# Mutations in a minibinder modelled against a TetR-family regulator

A phenylalanine on one of the target's helices lay at the heart of the binding site, within a hydrophobic surface bordered by lysines. The target was a TetR-family regulatory protein from Bacillales, possibly a single domain of it, and the binder was a three-helix miniprotein of 63 residues. Nothing was tested in the laboratory: all structures and effects on binding were computed.

Target sequence: MLQEERKKELKKQIFFTSIKLFKEYGYDNVTVEKIASSCGIAKGTFFNYFPKKEHVLLYLGSSQNEYLQEVTQKYKDVKMKQRILFIFKELLFIYLENSDLLKLTLSETIRSALKDESRNIDLFKETMTTLIEEAKINKTINTRFDSKYNCLCSCRNLF

Starting binder: MSVEELSEDELAEAFLLFLIDEIARAFGFSPEETRSLRAFLRRAKNGAPRAEIDEFFERLAAQ

Predicted starting complex, target first:
């Protein structure tokens, strides 16, 4: 296995172990020491991949954005209304499966975006904008919906 | 109220309600369809089984 492949596998192991522990014990009750010990690594090795415990939440958000991109490529065989509803259902399942962690991830995503430390919210906006533009091109939705201005409401600072 | 003043739960719910409203506007959902989707979000948050969620979206998509 190439050195870069080993690094990617270790980062995934640390990530999944962290998420499992966060779900089992609660985010605030899990230390980096507990994560590292569960992975069989030194605490310093954890920090090589995640400078802070909170960065695991940003990585979770990044992984969910990648999944969303995959999901938006599904359902191309159905009418756009059905496709959007099924994509929203997938988002709802992500929320329900990870409700406590998703709330923390969203809070950390917003905080990190204000500091320019993460592109998670930008990537989400890009994915949703692309989907809406596809719907406009296919003339299957109301053309008054302007994807460029989809963030002018009270959630503007989220996007 | 600014985003920083919301609890994590309130923020997540506000985000999902925002998405529901954008979907409704984009696809011209009736007020009844929009209310149904919003009410179902609450049902799902309160522990609706996955099969019930799947059936709801199948029915809504068929309309």
């Amino acid at each position: 296995m190439l050195q870069e492949e080993r690094k990617k596998e270790l980062k995934k192991q640390i990530f999944f172990t962290s998420i499992k522990l966060f779900k089992e014990y609660g985010y605030d009750n899990v230390t980096v020491e507990k994560i590292a010990s569960s992975c069989g690594i030194a605490k310093g090795t954890f920090f090589n991949y995640f400078p802070k415990k909170e960065h695991v939440l940003l990585y979770l958000g990044s992984s969910q954005n990648e999944y969303l991109q995959e999901v938006t490529q599904k359902y191309k065989d159905v009418k756009m209304k059905q496709r959007i509803l099924f994509i929203f259902k997938e988002l709802l399942f992500i929320y329900l499966e990870n409700s406590d962690l998703l709330k923390l991830t969203l809070s950390e995503t917003i905080r990190s975006a204000l500091k320019d430390e993460s592109r998670n919210i930008d990537l989400f906006k890009e994915t949703m904008t692309t989907l809406i533009e596809e719907a406009k091109i296919n003339k299957t939705i109301n053309t008054r919906f302007d994807s460029k201005y989809n963030c002018l409401c009270s959630c503007r600072n989220l996007f | 109220m600014s985003v920083e003043e919301l609890s994590e739960d309130e923020l997540a719910e506000a985000f999902l309600l925002f998405l529901i409203d954008e979907i409704a506007r984009a696809f011209g959902f009736s007020p009844e369809e929009t209310r149904s989707l919003r009410a179902f979000l609450r049902r799902a948050k309160n522990g609706a089984p996955r099969a019930e969620i799947d059936e709801f979206f199948e029915r809504l998509a068929a309309q």

The central phenylalanine, target Phe88, was touched by binder helices 1 and 3. Below, residues numbered 63 or lower belong to the binder and all higher ones to the target. Each trial was built on and compared with the parent sequence, the best design up to that point.

## Trial 1: Phe29→Tyr

Phe29, in the loop after helix 1, rested against target Lys81 and Leu85. When Phe29→Tyr was introduced into the parent sequence, predicted binding declined. The complex could not be modelled reliably, but a hydroxyl may be costly to bury beside Leu85.

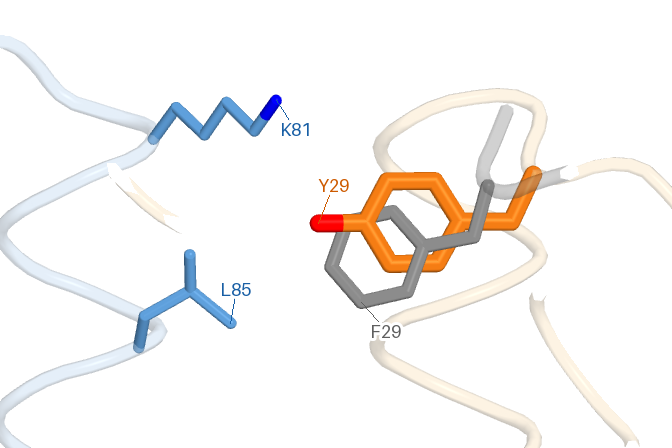
Phe29→Tyr near Lys81 and Leu85, with the old side chain gray, the new one orange and target residues blue. These views use one predicted model apiece and draw its polar contacts as dashes; the text goes by what most predictions agree on, which may be fewer bonds.

## Trial 2: Glu22→Ile/Ala26→Phe/Asp54→Phe

In helix 1, Glu22 touched target Phe145 and Ala26 made a backbone hydrogen bond with Asn142. Asp54, in helix 3, formed a salt bridge with Lys89. Swapping in these mutations gave a weaker predicted binder. Its placement was uncertain; removing the charge opposite Lys89 was one possible cause, though untested alone.

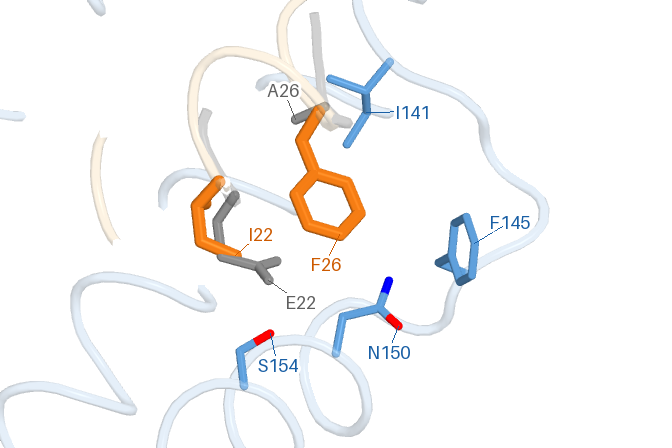
Ala26→Phe and Glu22→Ile with target Ile141, Phe145, Asn150 and Ser154.

## Trial 3: Arg50→Val

Arg50, in helix 3, lay against target Phe93. Once the binder took on valine there, its modelled engagement was impaired. No dependable structure emerged, but valine may lack the reach and positive charge that let arginine pair with an aromatic ring.

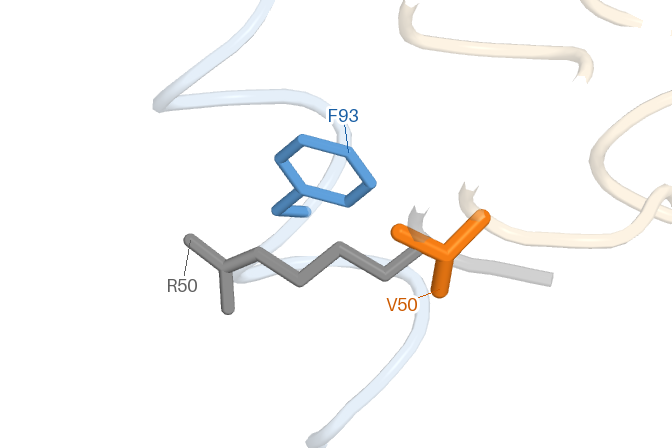
Arg50→Val beside target Phe93.

## Trial 4: Ala44→Leu/Glu58→Phe/Ala61→Ser

Ala44, in helix 2, grazed target Leu92 and Leu96. In helix 3, Glu58 touched Phe86, and Ala61 touched Gln82 and Phe86. Set against the parent sequence, this variant was predicted to bind more weakly. With no trustworthy structure, added bulk could not be separated from serine's polarity as the cause.

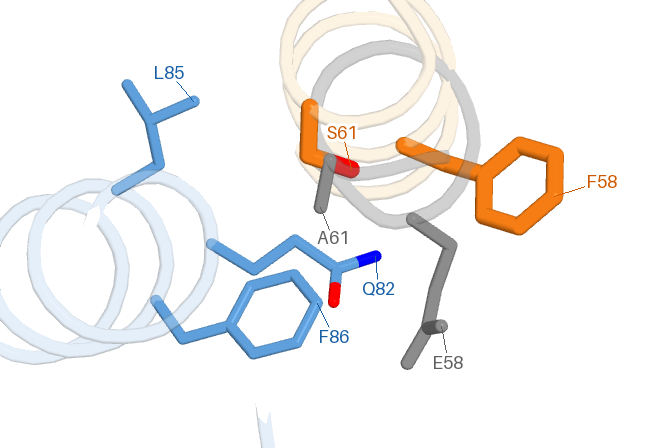
Ala61→Ser and Glu58→Phe with target Gln82, Leu85 and Phe86.

## Trial 5: Phe29→His

Loop residue Phe29 still covered target Lys81 and Leu85. The prediction for histidine was reduced binding. The binding geometry was again unresolved. Together with tyrosine, this result suggested that the position favors a wholly nonpolar ring.

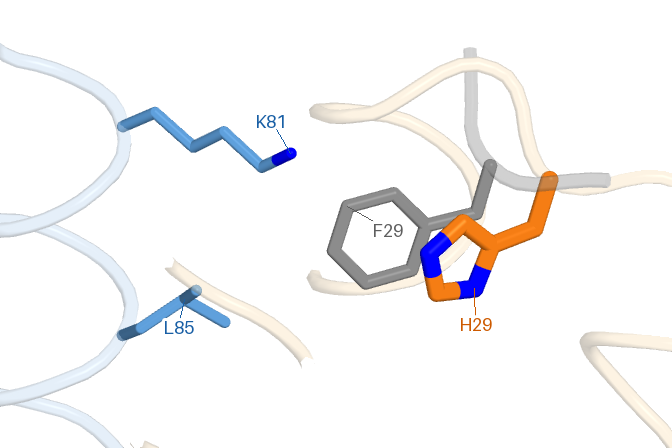
Phe29→His near target Lys81 and Leu85.

## Trial 6: Ala14→Arg/Phe18→Tyr/Ile23→Thr

In helix 1, Ala14 and Phe18 had no lasting target contact, while Ile23 touched Ile84 and Phe88. The binder bearing these mutations was predicted to hold the target better and became the parent sequence.

Arg14 brushed Leu158 and Phe159. Tyr18 settled against Cys151 and Leu152 and hydrogen-bonded to their backbone, while Thr23 kept Phe88 and hydrogen-bonded to Tyr149. Engaging the target's C-terminal region probably helped, although no single mutation could be credited.

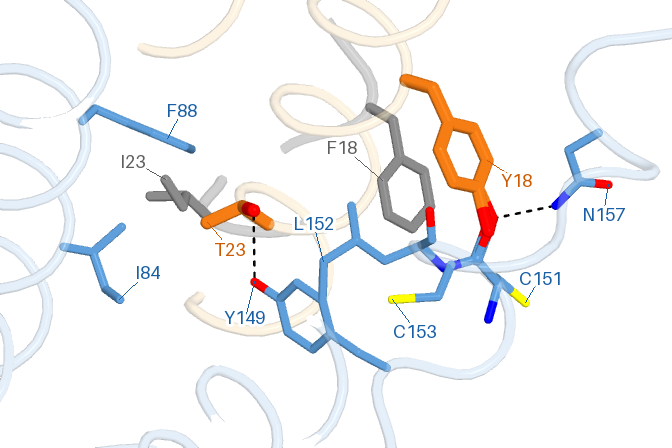
Phe18→Tyr and Ile23→Thr with target Ile84, Phe88, Tyr149, Cys151 and Leu152.

## Trial 7: Glu22→Val/Arg50→Phe/Leu60→Tyr

Glu22, in helix 1, now touched target Leu152; in helix 3, Arg50 met Phe93 and Leu60 met Leu85. When these mutations were introduced, predicted binding fell sharply. The model offered no reliable arrangement to explain why, though Glu22 and Arg50 had each been replaced in earlier unfavorable trials.

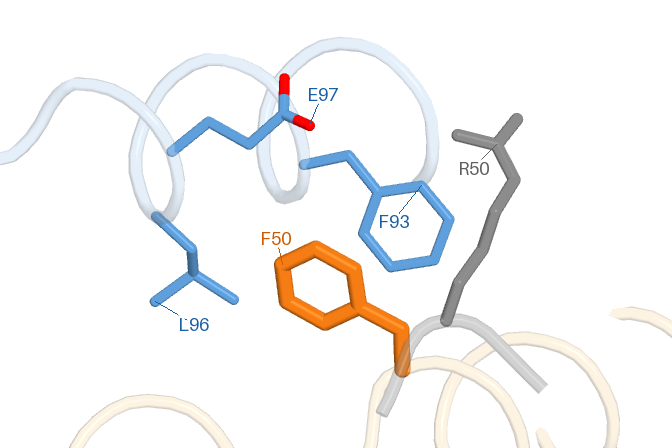
Arg50→Phe with target Phe93, Leu96 and Glu97.

## Trial 8: Tyr18→Phe

Tyr18, in helix 1, contacted target Cys151 and Leu152 and hydrogen-bonded to their backbone. Swapping phenylalanine back in left predicted binding about equal, and tyrosine was retained. Phe18 touched Cys151, Ser154, Cys155 and Leu158, suggesting that ring contacts could compensate for the missing hydroxyl.

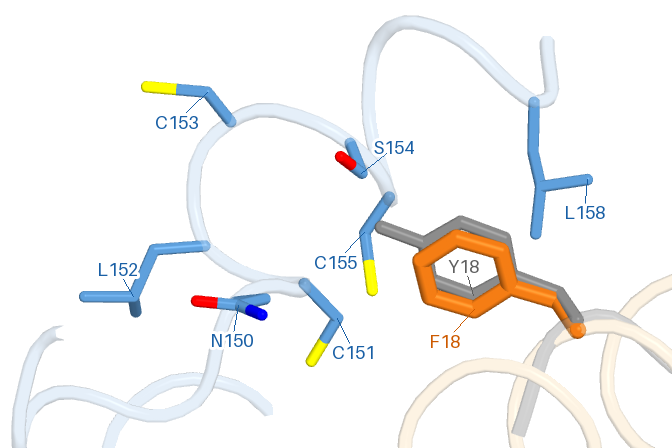
Tyr18→Phe with target Cys151, Leu152, Ser154, Cys155 and Leu158.

## Trial 9: Phe15→Ile

Phe15, in helix 1, sat against target Leu106. With isoleucine there, engagement was predicted to be impaired. Ile15 touched Leu106 and Leu158, but Leu11 lost Ser107 and Thr23 lost its hydrogen bond to Tyr149. The smaller, branched side chain may have altered how the helix sat.

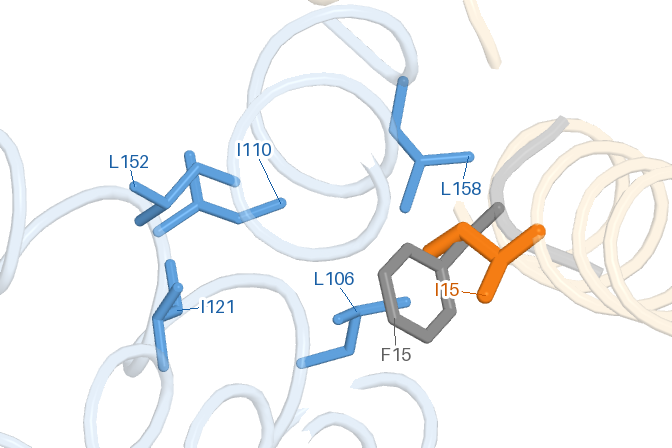
Phe15→Ile with target Leu106, Ile110, Ile121, Leu152 and Leu158.

## Trial 10: Leu19→Val

Leu19, midway along helix 1, contacted target Phe124 and Leu152. Relative to the parent sequence, the valine variant was a stronger predicted binder and was carried forward.

Val19 touched Phe88 and Phe124, and its backbone hydrogen-bonded to Tyr149. Phe15 gained Ile110 and Leu16 regained Tyr95, while Tyr18 exchanged Cys151 for Cys155 and lost its hydrogen bond to Leu152. A shorter hydrophobic side chain probably let the helix fit more snugly.

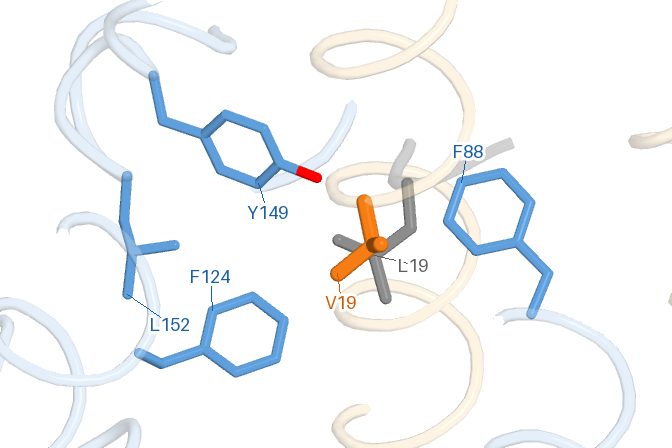
Leu19→Val with target Phe88, Phe124, Tyr149 and Leu152.

## Trial 11: Glu33→Asp

Glu33, in helix 2, formed a salt bridge with target Lys81. The prediction for aspartate was essentially no change in binding, and glutamate stayed. Asp33 kept the bridge, although Phe29 lost contact with Lys81. Either acid apparently reached the flexible lysine.

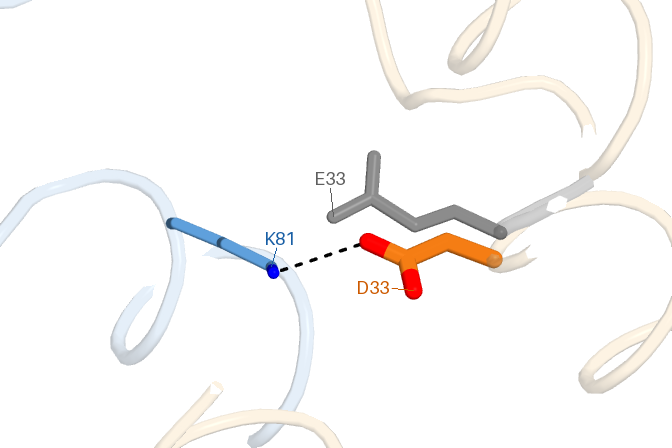
Glu33→Asp beside target Lys81.

## Trial 12: Phe27→Trp/Arg50→Phe/Ile53→Met

Phe27, in helix 1, nestled among target Met80, Lys81, Ile84 and Ile141. In helix 3, Arg50 touched Phe93, and Ile53 touched Lys89 and Phe93. The binder bearing these mutations was predicted to bind far worse.

Trp27 lost Lys81 but reached Ile132 and Ala135, Phe50 added Glu97, and Met53 added Leu92. Arg14 lost a hydrogen bond to the Leu158 backbone. Crowding by tryptophan or removal of a positive charge near Glu97 may have contributed, but neither was isolated.

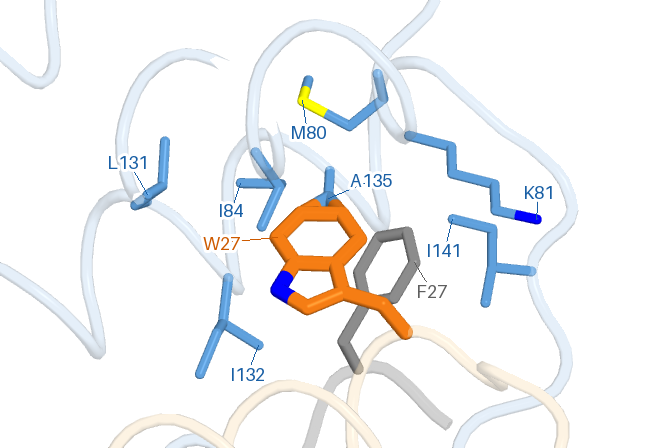
Phe27→Trp with target Met80, Lys81, Ile84, Ile132, Ala135 and Ile141.

## Trial 13: Ala26→Tyr

Ala26, in helix 1, touched target Ile132 and Ser147. When tyrosine was introduced, predicted binding held roughly steady, and alanine was kept. Tyr26 contacted Ile132 and Phe145 and hydrogen-bonded to the backbone of Asp146 and Lys148. These gains were perhaps offset as Phe15 lost Ile110 and Ile121 and Arg14 lost its hydrogen bond to Leu158.

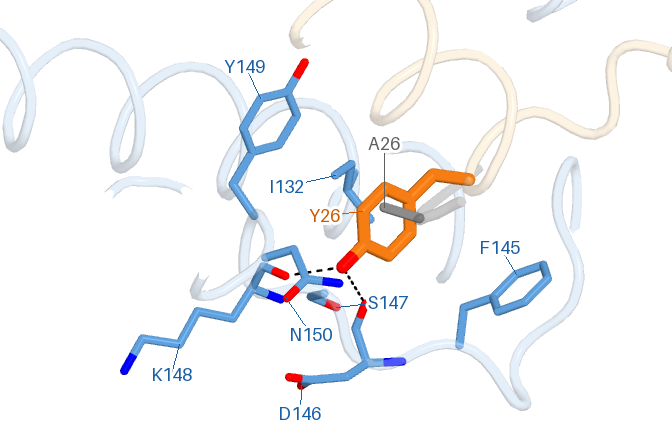
Ala26→Tyr with target Ile132, Phe145, Asp146, Ser147 and Lys148.

## Trial 14: Glu13→Asp/Tyr18→His/Ala44→Asp

In helix 1, Glu13 made no persistent contact, while Tyr18 touched target Tyr149, Leu152, Cys155 and Phe159 and hydrogen-bonded to the Asn150 backbone. Ala44, in helix 2, touched Leu92. Swapping in these mutations weakened predicted binding.

His18 touched only Cys151 and Leu158, neither aspartate engaged the target, and Glu22 lost its hydrogen bond to the Asn150 backbone. A smaller polar ring at 18 and a charge beside Leu92 were both plausible causes.

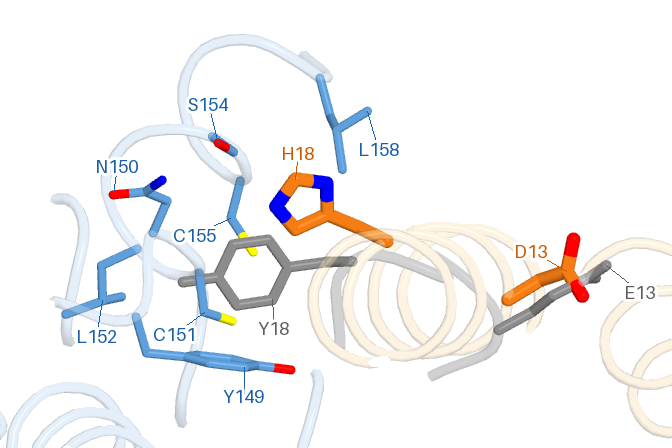
Tyr18→His and Glu13→Asp with target Tyr149, Asn150, Cys151, Leu152, Cys155 and Leu158.

## Trial 15: Arg25→Ser

Arg25, in helix 1, hydrogen-bonded to the backbone of target Asp146 and Lys148. Once the binder took on serine, its modelled engagement was severely impaired. Ser25 merely skimmed Phe145, Phe15 lost Ile110 and Ile121, and Tyr18 lost Tyr149. Arginine's long reach and hydrogen-bond donors probably anchored the helix to this loop.

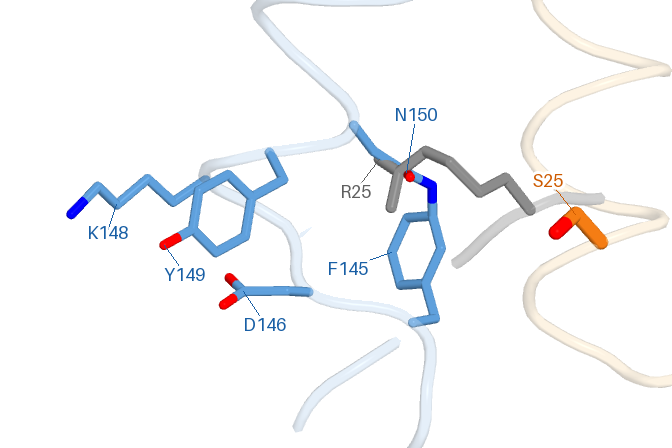
Arg25→Ser with target Phe145, Asp146, Lys148 and Tyr149.

## Trial 16: Leu11→Ser

Leu11, early in helix 1, contacted target Ser107, Ile110 and Phe159. Set against the parent sequence, the serine variant was a much weaker predicted binder. Ser11 made only glancing contact with Leu106, while Val3 lost Leu114 and Phe15 lost Ile110. A small polar side chain likely left this hydrophobic cluster unfilled.

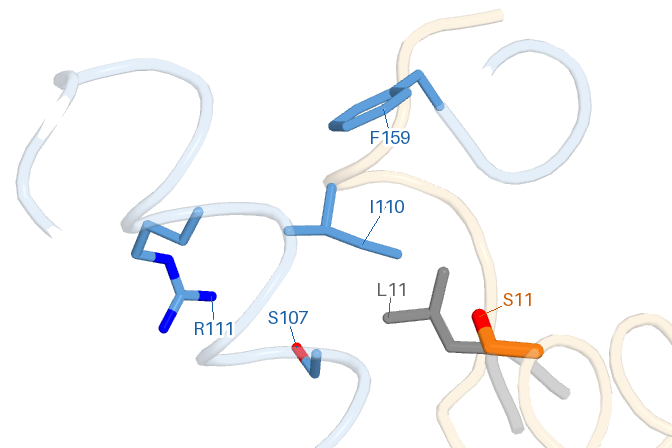
Leu11→Ser with target Ser107, Ile110, Arg111 and Phe159.

## Trial 17: Ile53→Leu

Ile53, in helix 3, lay against target Lys89 and Phe93. The prediction for leucine was reduced binding. Leu53 kept both partners and added Leu92, so the contacts did not explain the decline; isoleucine's shape may simply fit better.

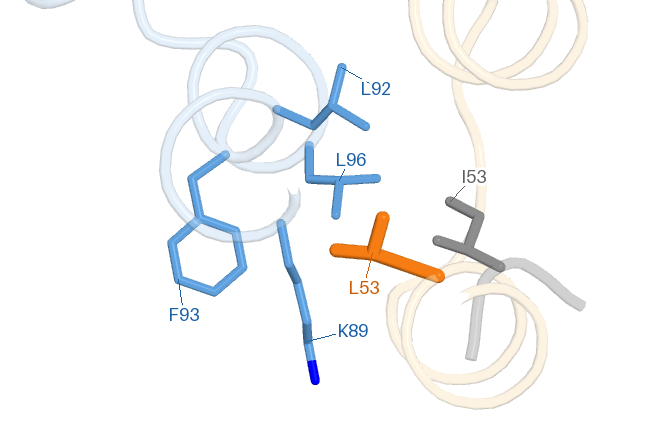
Ile53→Leu with target Lys89, Leu92, Phe93 and Leu96.

## Trial 18: Phe15→Ile

In the parent sequence carrying Val19, Phe15 of helix 1 contacted target Leu106, Ile110, Ile121, Phe124 and Leu152. The binder bearing isoleucine was again predicted to bind worse. Ile15 reached only Leu106 and Leu158, and Val3, Arg14 and Leu16 lost contacts. In both backgrounds, the broad ring appeared to seat the helix better.

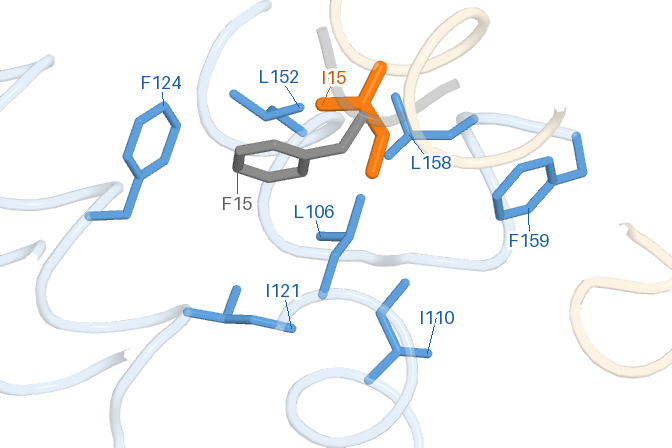
Phe15→Ile with target Leu106, Ile110, Ile121, Phe124, Leu152 and Leu158.

## Trial 19: Lys45→Leu

Lys45, in helix 2, rested against target Tyr95. When leucine was introduced, predicted binding improved, and the mutation was kept. Leu45 touched the same tyrosine, so no new contact accounted for the gain. It may cover the ring without the cost of partly burying a charge.

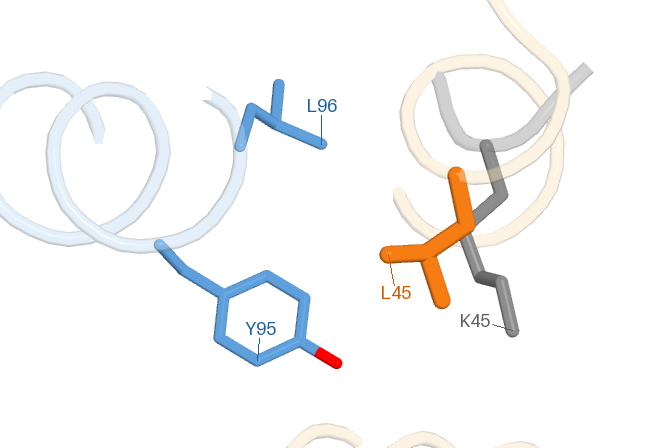
Lys45→Leu with target Tyr95 and Leu96.

## The final design

The best design carried Ala14→Arg/Phe18→Tyr/Leu19→Val/Ile23→Thr/Lys45→Leu. It was predicted to bind far better than the starting binder, with a confidently modelled interface.

Final binder: MSVEELSEDELAERFLLYVIDETARAFGFSPEETRSLRAFLRRALNGAPRAEIDEFFERLAAQ

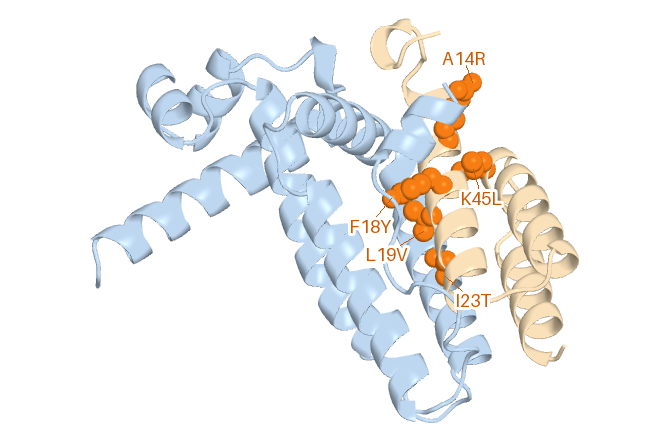
The final complex, with the target pale blue, the binder pale orange and side chains that differ from the start as orange spheres.

## What the target favors in a binder

The predictions favored hydrophobic side chains of well-matched size along helix 1: leucine at 11 near target Ser107, phenylalanine at 15 against Leu106 and Phe124, and compact valine at 19 beside Phe124. Phe27 occupied the pocket around Met80, Ile84 and Ile141. Elsewhere, they favored a nonpolar ring at 29 and isoleucine at 53, with leucine at 45 against Tyr95.

Arginine was favored at 25, where it bonded to the backbone of the target loop, and at 50, against Phe93. Glu22 and Thr23 hydrogen-bonded to Asn150 and Tyr149, and Arg14 to the Leu158 backbone, though none was tested alone. Acids at 9, 33 and 54 paired with target Lys103, Lys81 and Lys89. Position 18 accepted tyrosine or phenylalanine, 26 alanine or tyrosine, and 33 either acid.

The predictions argued most strongly against serine at 11 or 25, and also against polar rings at 29, isoleucine at 15, valine at 50 and leucine at 53. Combinations of larger hydrophobic residues fared poorly too, and extra contacts alone did not ensure better predicted binding.